# Swaps in a minibinder against ATP phosphoribosyltransferase

Target, ATP phosphoribosyltransferase from Chloroflexota: MIVNSQAVLIGNRTALATRPAVMAATEQLLEFIEAYMNAHGKYMIFANMRGETLDEVAHLVLGQPDLGGLQWPTISPLGTQAHHGNWWSVSIVVSHSRLYPAIQQFRTIGGSGVVVTPVSYIFEERPERCRRLLSIVQGVQP

Starting 77-residue minibinder: DDLRMELELEDGTLYLVMRDEDGKILMVLALSDPDPEEPVPKPPNDDDDWDVFPLDLGEYREPIAPFLVKLVREQFQ

This is the structural model for those sequences.
């Protein structure tokens, strides 16, 4: 019964059940809050790398302990002139504690132009808090 | 329905409040300290029925209010 940490949502039962705009706004609020919390302490790293093929670049990146990130790296061709060779943009998401090690690892495998940005939101396919709200509102309907 | 979302401060507690065009409160998000000892906040009135949904913030321990100010401004204008 008492699960209280830092926030409590108190909703008008009739309004949530009968006014779609109220439910929609409440869902949007909860989803953004959840996405913000999911992104807490997360960073996106971009680096440019030379390589003849995707497989070559992937091998170099995945050979490092932290460059797989939270999910597999994104590796895309860089829009360069042909005479500049084959370049690839590599991006990963890492936690704060692994940020500096990941930057150093990119440098050791020839990564250049390393850019880091904090992640503002990570939207999940199945936002748990929104789903919980929906089930409670539907469960109290006669 | 014209809904408004506003941050309100009452007795040292910060609330995010959704109101309709008549000023009637439809939803409240009550914010507490990162390590609260307070009981569950009371509903806005006794005339309506209210559902209470505790939000488990897990290991998140940062102040959320600045984010909520930005969110209201950008998404719930």
């Amino acid at each position: 019964m008492i699960v209280n940490s830092q926030a409590v949502l108190i909703g008008n039962r009739t309004a949530l059940a009968t006014r779609p705009a109220v439910m929609a706004a409440t869902e949007q609020l909860l989803e953004f809050i959840e996405a913000y919390m999911n992104a807490h302490g997360k960073y996106m790293i971009f680096a440019n790398m030379r390589g003849e093929t995707l497989d070559e670049v992937a091998h170099l990146v995945l050979g490092q302990p932290d460059l797989g990130g939270l999910q597999w790296p994104t590796i895309s061709p860089l829009g360069t002139q042909a005479h500049h060779g084959n370049w690839w943009s590599v991006s990963i998401v890492v936690s704060h504690s692994r940020l500096y090690p990941a930057i150093q690892q990119f440098r050791t495998i020839g990564g250049s132009g390393v850019v880091v940005t904090p992640v503002s939101y990570i939207f999940e396919e199945r936002p748990e808090r929104c789903r919980r709200l929906l089930s409670i509102v539907q469960g109290v309907q006669p | 329905d014209d809904l408004r979302m506003e941050l309100e401060l009452e007795d040292g507690t910060l609330y995010l409040v959704m109101r309709d065009e008549d000023g009637k409160i439809l939803m409240v998000l009550a914010l507490s300290d990162p390590d609260p000892e307070e009981p569950v906040p009371k509903p806005p009135n006794d005339d309506d029925d209210w559902d209470v949904f505790p939000l488990d913030l897990g290991e998140y321990r940062e102040p959320i209010a600045p984010f909520l100010v930005k969110l209201v401004r950008e998404q719930f204008q």

All structures and binding effects here were computed, not measured.

## Step 1: D20H + K24H + P34S + Y60L

These swaps yielded a binder predicted to grip the target just as firmly as the start, which remained the current lead. H20 gave up a salt bridge to target R19. In another loop, L60 lost the tyrosine's packing on target Y36, kept H40 and added a backbone hydrogen bond to V3. Losses and gains may have cancelled.

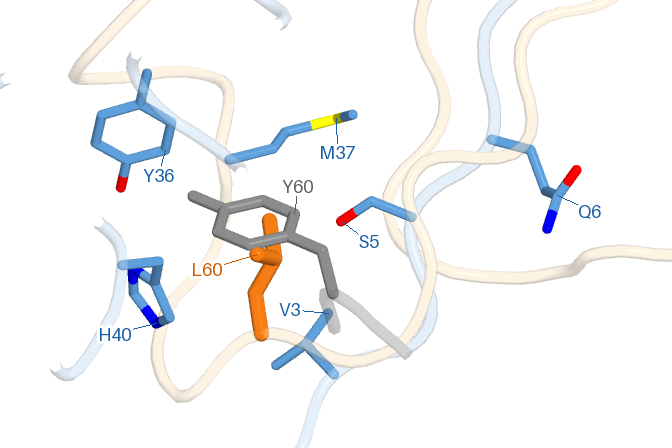
Y60L near target V3, Y36 and H40, with the old side chain gray, the new one orange and target residues blue. Dashes in these pictures mark polar contacts in a single prediction; some don't hold up in repeat predictions, and the text doesn't count them.

## Step 2: D1N + L26M + L29Q + F53G

With these swaps, predicted binding appeared greatly diminished, and they were dropped. Binder strand residues F53 and L29 had both packed on target L9, and F53 also on L133 and I136. Glycine and polar glutamine gave up that packing, probably leaving a hydrophobic patch poorly covered. M26 added contact with target A15.

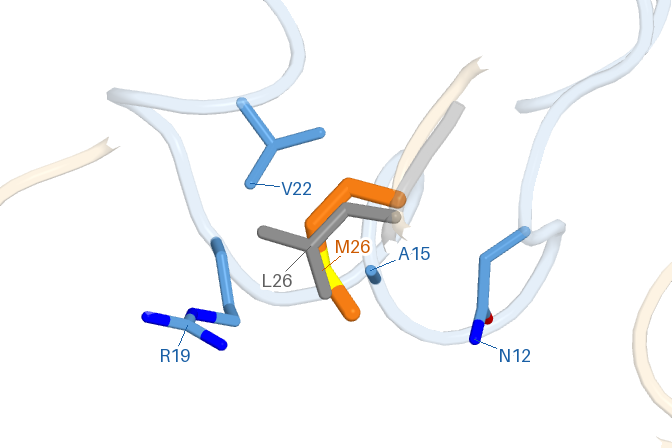
L26M beside target N12, A15 and V22.

## Step 3: F53D + L57V + L71I + F76Y

When these went into the binder, predicted affinity fell, so the lead stood. D53 formed a salt bridge with target R132 but stopped packing on L9 and L133, plausibly a poor trade on a greasy surface. Near the binder's C-terminus, I71 and Y76 only grazed the target helix their predecessors had rested against.

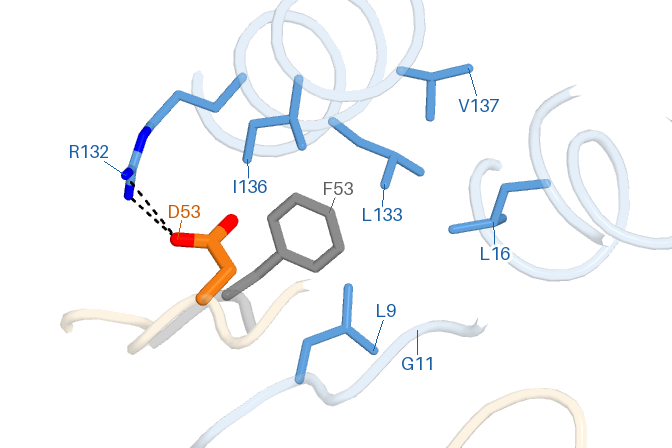
F53D among target L9, R132, L133 and I136.

## Step 4: E38S + E62D + L68R

The short version: likely worse binding in the model, and nothing kept. L68, on the binder's helix, had packed against target I33, whereas arginine found no stable partner. Losing that hydrophobic contact was the likeliest cause, since binder positions 38 and 62 contributed little before or after.

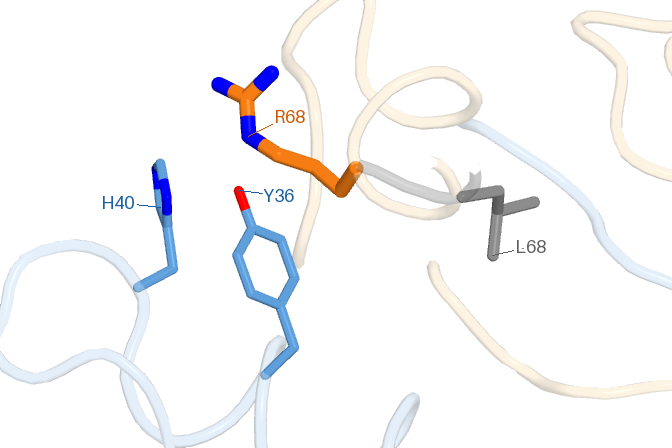
L68R near target Y36 and H40, with the old binder laid onto the new pose.

## Step 5: D1Y + D20E + S32Y + V40N

With these introduced, computed affinity fell sharply, and the variant was discarded. Binder S32 had hydrogen-bonded to target Q6 from the third strand, and D20 had paired with target R19. The variant could not be placed reliably on the target, so no new contacts were available to explain the fall.

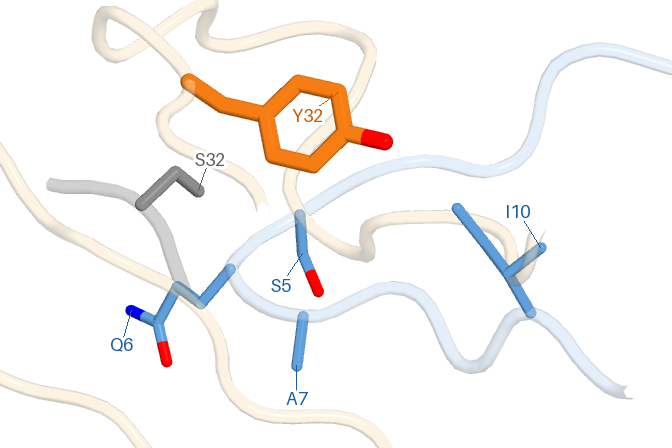
S32Y near target S5, Q6 and A7, with the variant laid onto the earlier design's pose.

## Step 6: D20W + D49N + F53W + L71F

These swaps probably left the binder holding the target much less tightly, by prediction, and were set aside. W53 extended its reach to target G11, L16 and V137, and F71 to target Q28 and L29, while W20 traded the R19 salt bridge for packing. The contacts did not explain so large a drop, though the bigger rings may have fitted awkwardly.

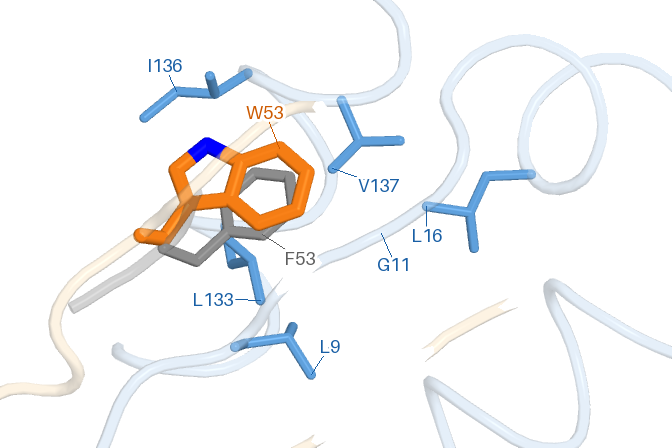
F53W among target L9, L16, L133, I136 and V137.

## Step 7: L26F + F53L + F67Y

This set yielded a binder expected to grip as firmly as the current lead, which stayed. L53 lost packing on target L9 but still covered L133 and I136, suggesting that a moderately sized hydrophobe could serve here. F26 reached target A15 and R19, and Y67 hydrogen-bonded to target Y121. Binder D20's salt bridge disappeared without a net penalty.

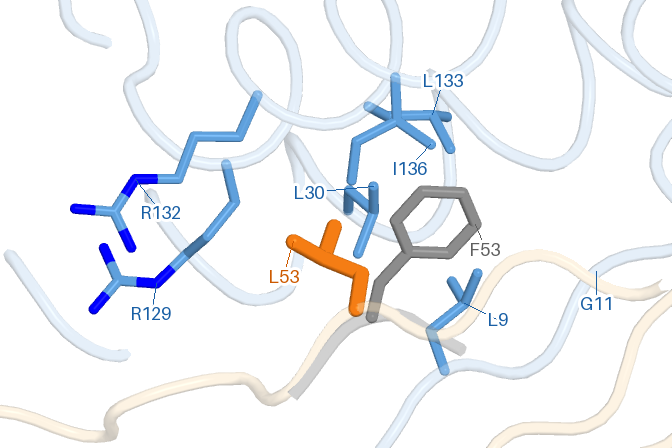
F53L beside target L9, R132, L133 and I136.

## Step 8: M27L + S32F + D33L + D56Y

In their presence, modelled binding appeared unaffected, and the lead was unchanged. L27 stayed on target L9 while exchanging target L29 for T26. F32 kept its backbone bond to target Q6 and lay across Q6, A7 and V8, so an aromatic ring could be accommodated there. Y56 retained its backbone bond to target R129.

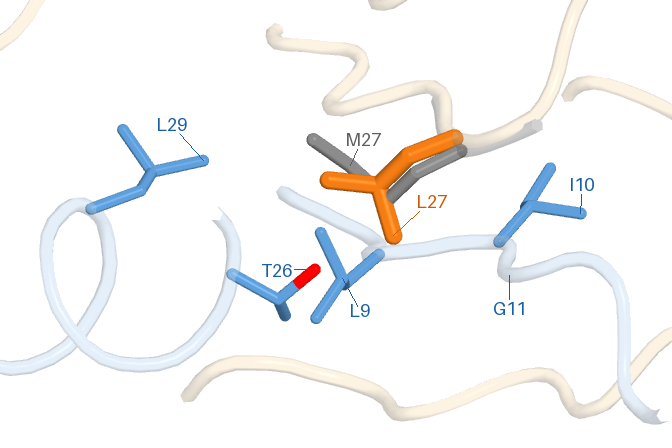
M27L near target L9, T26 and L29.

## Step 9: L29I + A30V + L31I + D51F

When these were put in, predicted affinity rose, and the variant became the current lead. D51, on the binder's fourth strand, had formed a salt bridge with target R13. F51 kept the backbone bond to target G11 and packed against G11, R13, L16, L133, I136 and V137, while binder D49 took over the salt bridge.

Covering that hydrophobic patch plausibly helped, but the other swaps could share the credit. Binder I29 added packing on target L29 and I31 on target A7, and beta-branched residues generally suit strands.

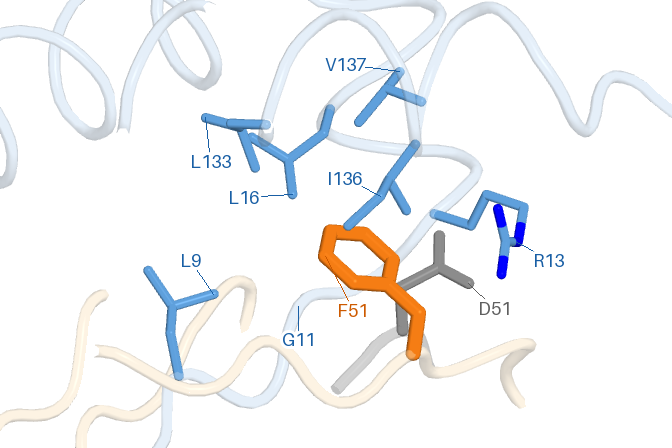
D51F among target R13, L16, L133, I136 and V137.

## Step 10: L16Y + S32Y + F51Q + L55W

In short, the prediction was much worse binding, and the swaps were rejected. Q51 hydrogen-bonded to target R13 but left L16, L133 and V137, probably forfeiting hydrophobic burial. Binder Y16 lost the leucine's contact with target L29. Y32 and W55 both spread over more of the target without rescuing the design.

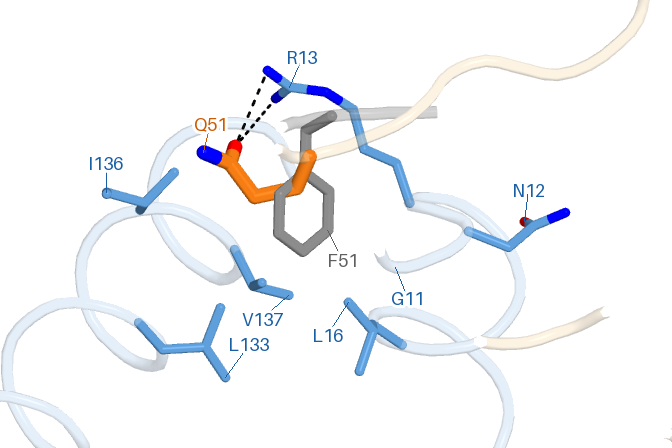
F51Q near target R13, L16, L133 and V137.

## Step 11: P44I + D48G + F51Y + F67L

With these introduced, modelled affinity fell, and the lead stayed. Y51 kept target I136 and V137 but lost L16 and L133, perhaps because its hydroxyl suited the nonpolar patch poorly. G48 lost target N12, and helix residue L67 lost target F32 and Y121, so the cause could not be isolated.

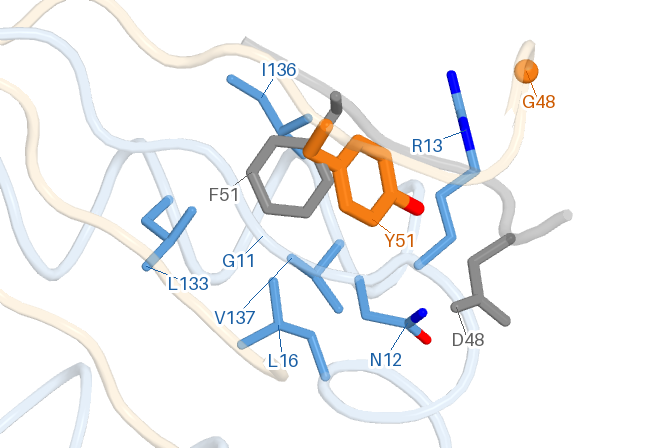
F51Y and D48G near target N12, R13, L16 and L133.

## Step 12: L3E + W50F + Y60F

The computed result was probably an equally tight binder, which was not adopted. F50 covered target I10, G11 and N12 as tryptophan had, suggesting the smaller ring sufficed. E3 added a salt bridge to target R19. Binder Y60 had no lasting contact in the current lead, while F60 settled on target Y36, M37 and H40, without a net gain.

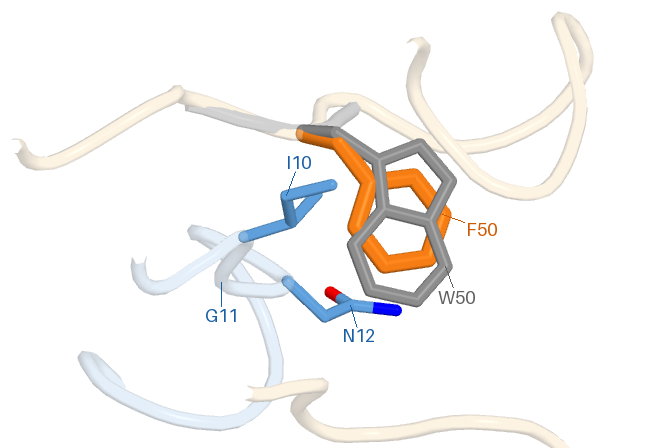
W50F against target I10, G11 and N12.

## Step 13: V30M + R61L + F67Y

These yielded a binder predicted to grip no more or less firmly than the current lead, which was retained. Y67 preserved the ring's packing and hydrogen-bonded to target Y121 and the F32 backbone. M30 added packing on target V8, and L61 on Q6. As in step 7, the hydroxyl brought no evident benefit, perhaps because its bonds merely replaced those to water.

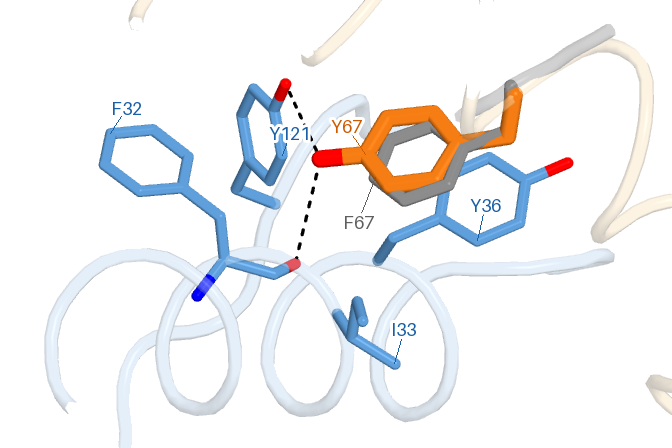
F67Y among target F32, I33, Y36 and Y121.

## Step 14: L3F + Y60Q + P63L

In their presence, predicted binding appeared enhanced, and this variant became the current lead. F3 extended the leucine's packing on target A21 and V22 to A25, small side chains that leave room for a ring. Q60 hydrogen-bonded to the backbone of target M37 and packed on M37 and H40. L63 also reached H40, and removing proline may have steadied the binder's helix. No swap was tested alone.

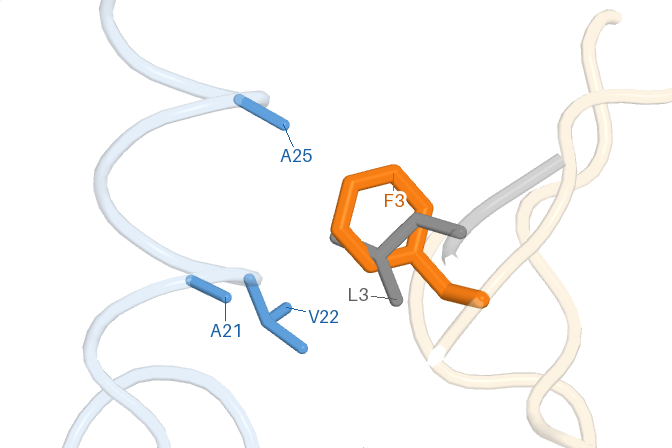
L3F against target A21, V22 and A25.

## Step 15: P36L + P41V + L63I

When these went in, predicted affinity held, as did the lead. Loop residue V41 packed on target V8 and I10, where proline had only brushed I10. I63 added target Y36, but binder Q60 lost its packing on H40. These peripheral changes seemed to add little overall.

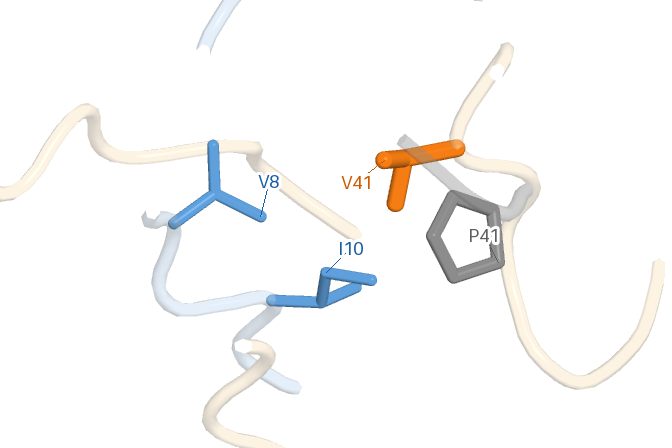
P41V beside target V8 and I10.

## Step 16: D20Y + K24Q + F53Q + L71Y

The short version: likely weaker computed binding, so the swaps were dropped. Q53 hydrogen-bonded to the backbone of target R129 but lost packing on L9 and L30, again putting a polar group on hydrophobic ground. Y20 lost the salt bridge to target R19. New hydrogen bonds from Q24 to target R19, and from Y71 to target Q28 and L29, evidently did not compensate.

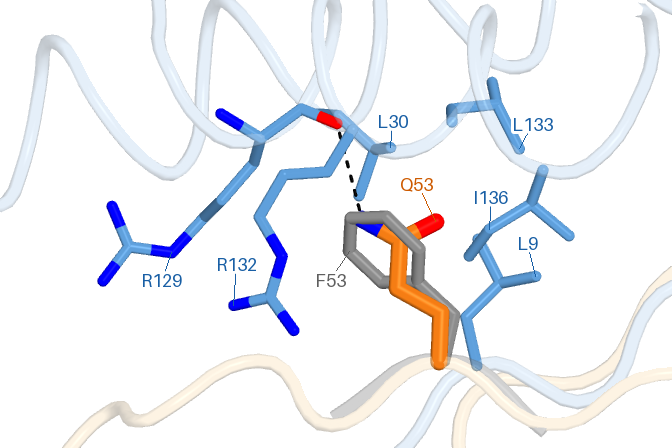
F53Q among target L9, L30, R129 and L133.

## The final design

The best design came from step 14 and carried L3F + L29I + A30V + L31I + D51F + Y60Q + P63L. It was confidently modelled and predicted to bind better than the start.

Final sequence: DDFRMELELEDGTLYLVMRDEDGKILMVIVISDPDPEEPVPKPPNDDDDWFVFPLDLGEQRELIAPFLVKLVREQFQ

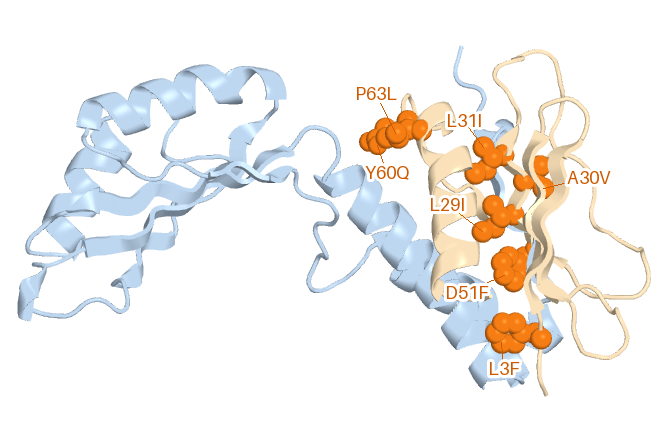
The whole final complex, target pale blue and binder pale orange, with side chains that differ from the start as orange spheres.

## What this target wants

The predictions favored backbone pairing along both sides of the target segment from Q6 to R13, through binder positions 26, 28, 30 and 32 on one side and 49, 51, 53 and 55 on the other.

They also favored phenylalanines at binder 51 and 53, covering the hydrophobic patch around target L9, L16, L133, I136 and V137. Leucine was tolerated at 53. Variants with glycine, aspartate, glutamine or tryptophan there, or glutamine or tyrosine at 51, all fared worse, though always alongside other swaps.

Along the target helix from A21 to M37, the predictions favored mostly hydrophobic cover: F3, L16, I29, an aromatic at 67, L71 and F76 on the binder, with L68 retained and Q60 and L63 near target H40. Binder D49 suited the edge, beside target R13.

They argued against trading hydrophobic packing for polar bonds, and against assuming that bulk helps. Both variants with tyrosine at binder 32 fared much worse, although phenylalanine was tolerated, and every variant replacing binder L71 lost ground.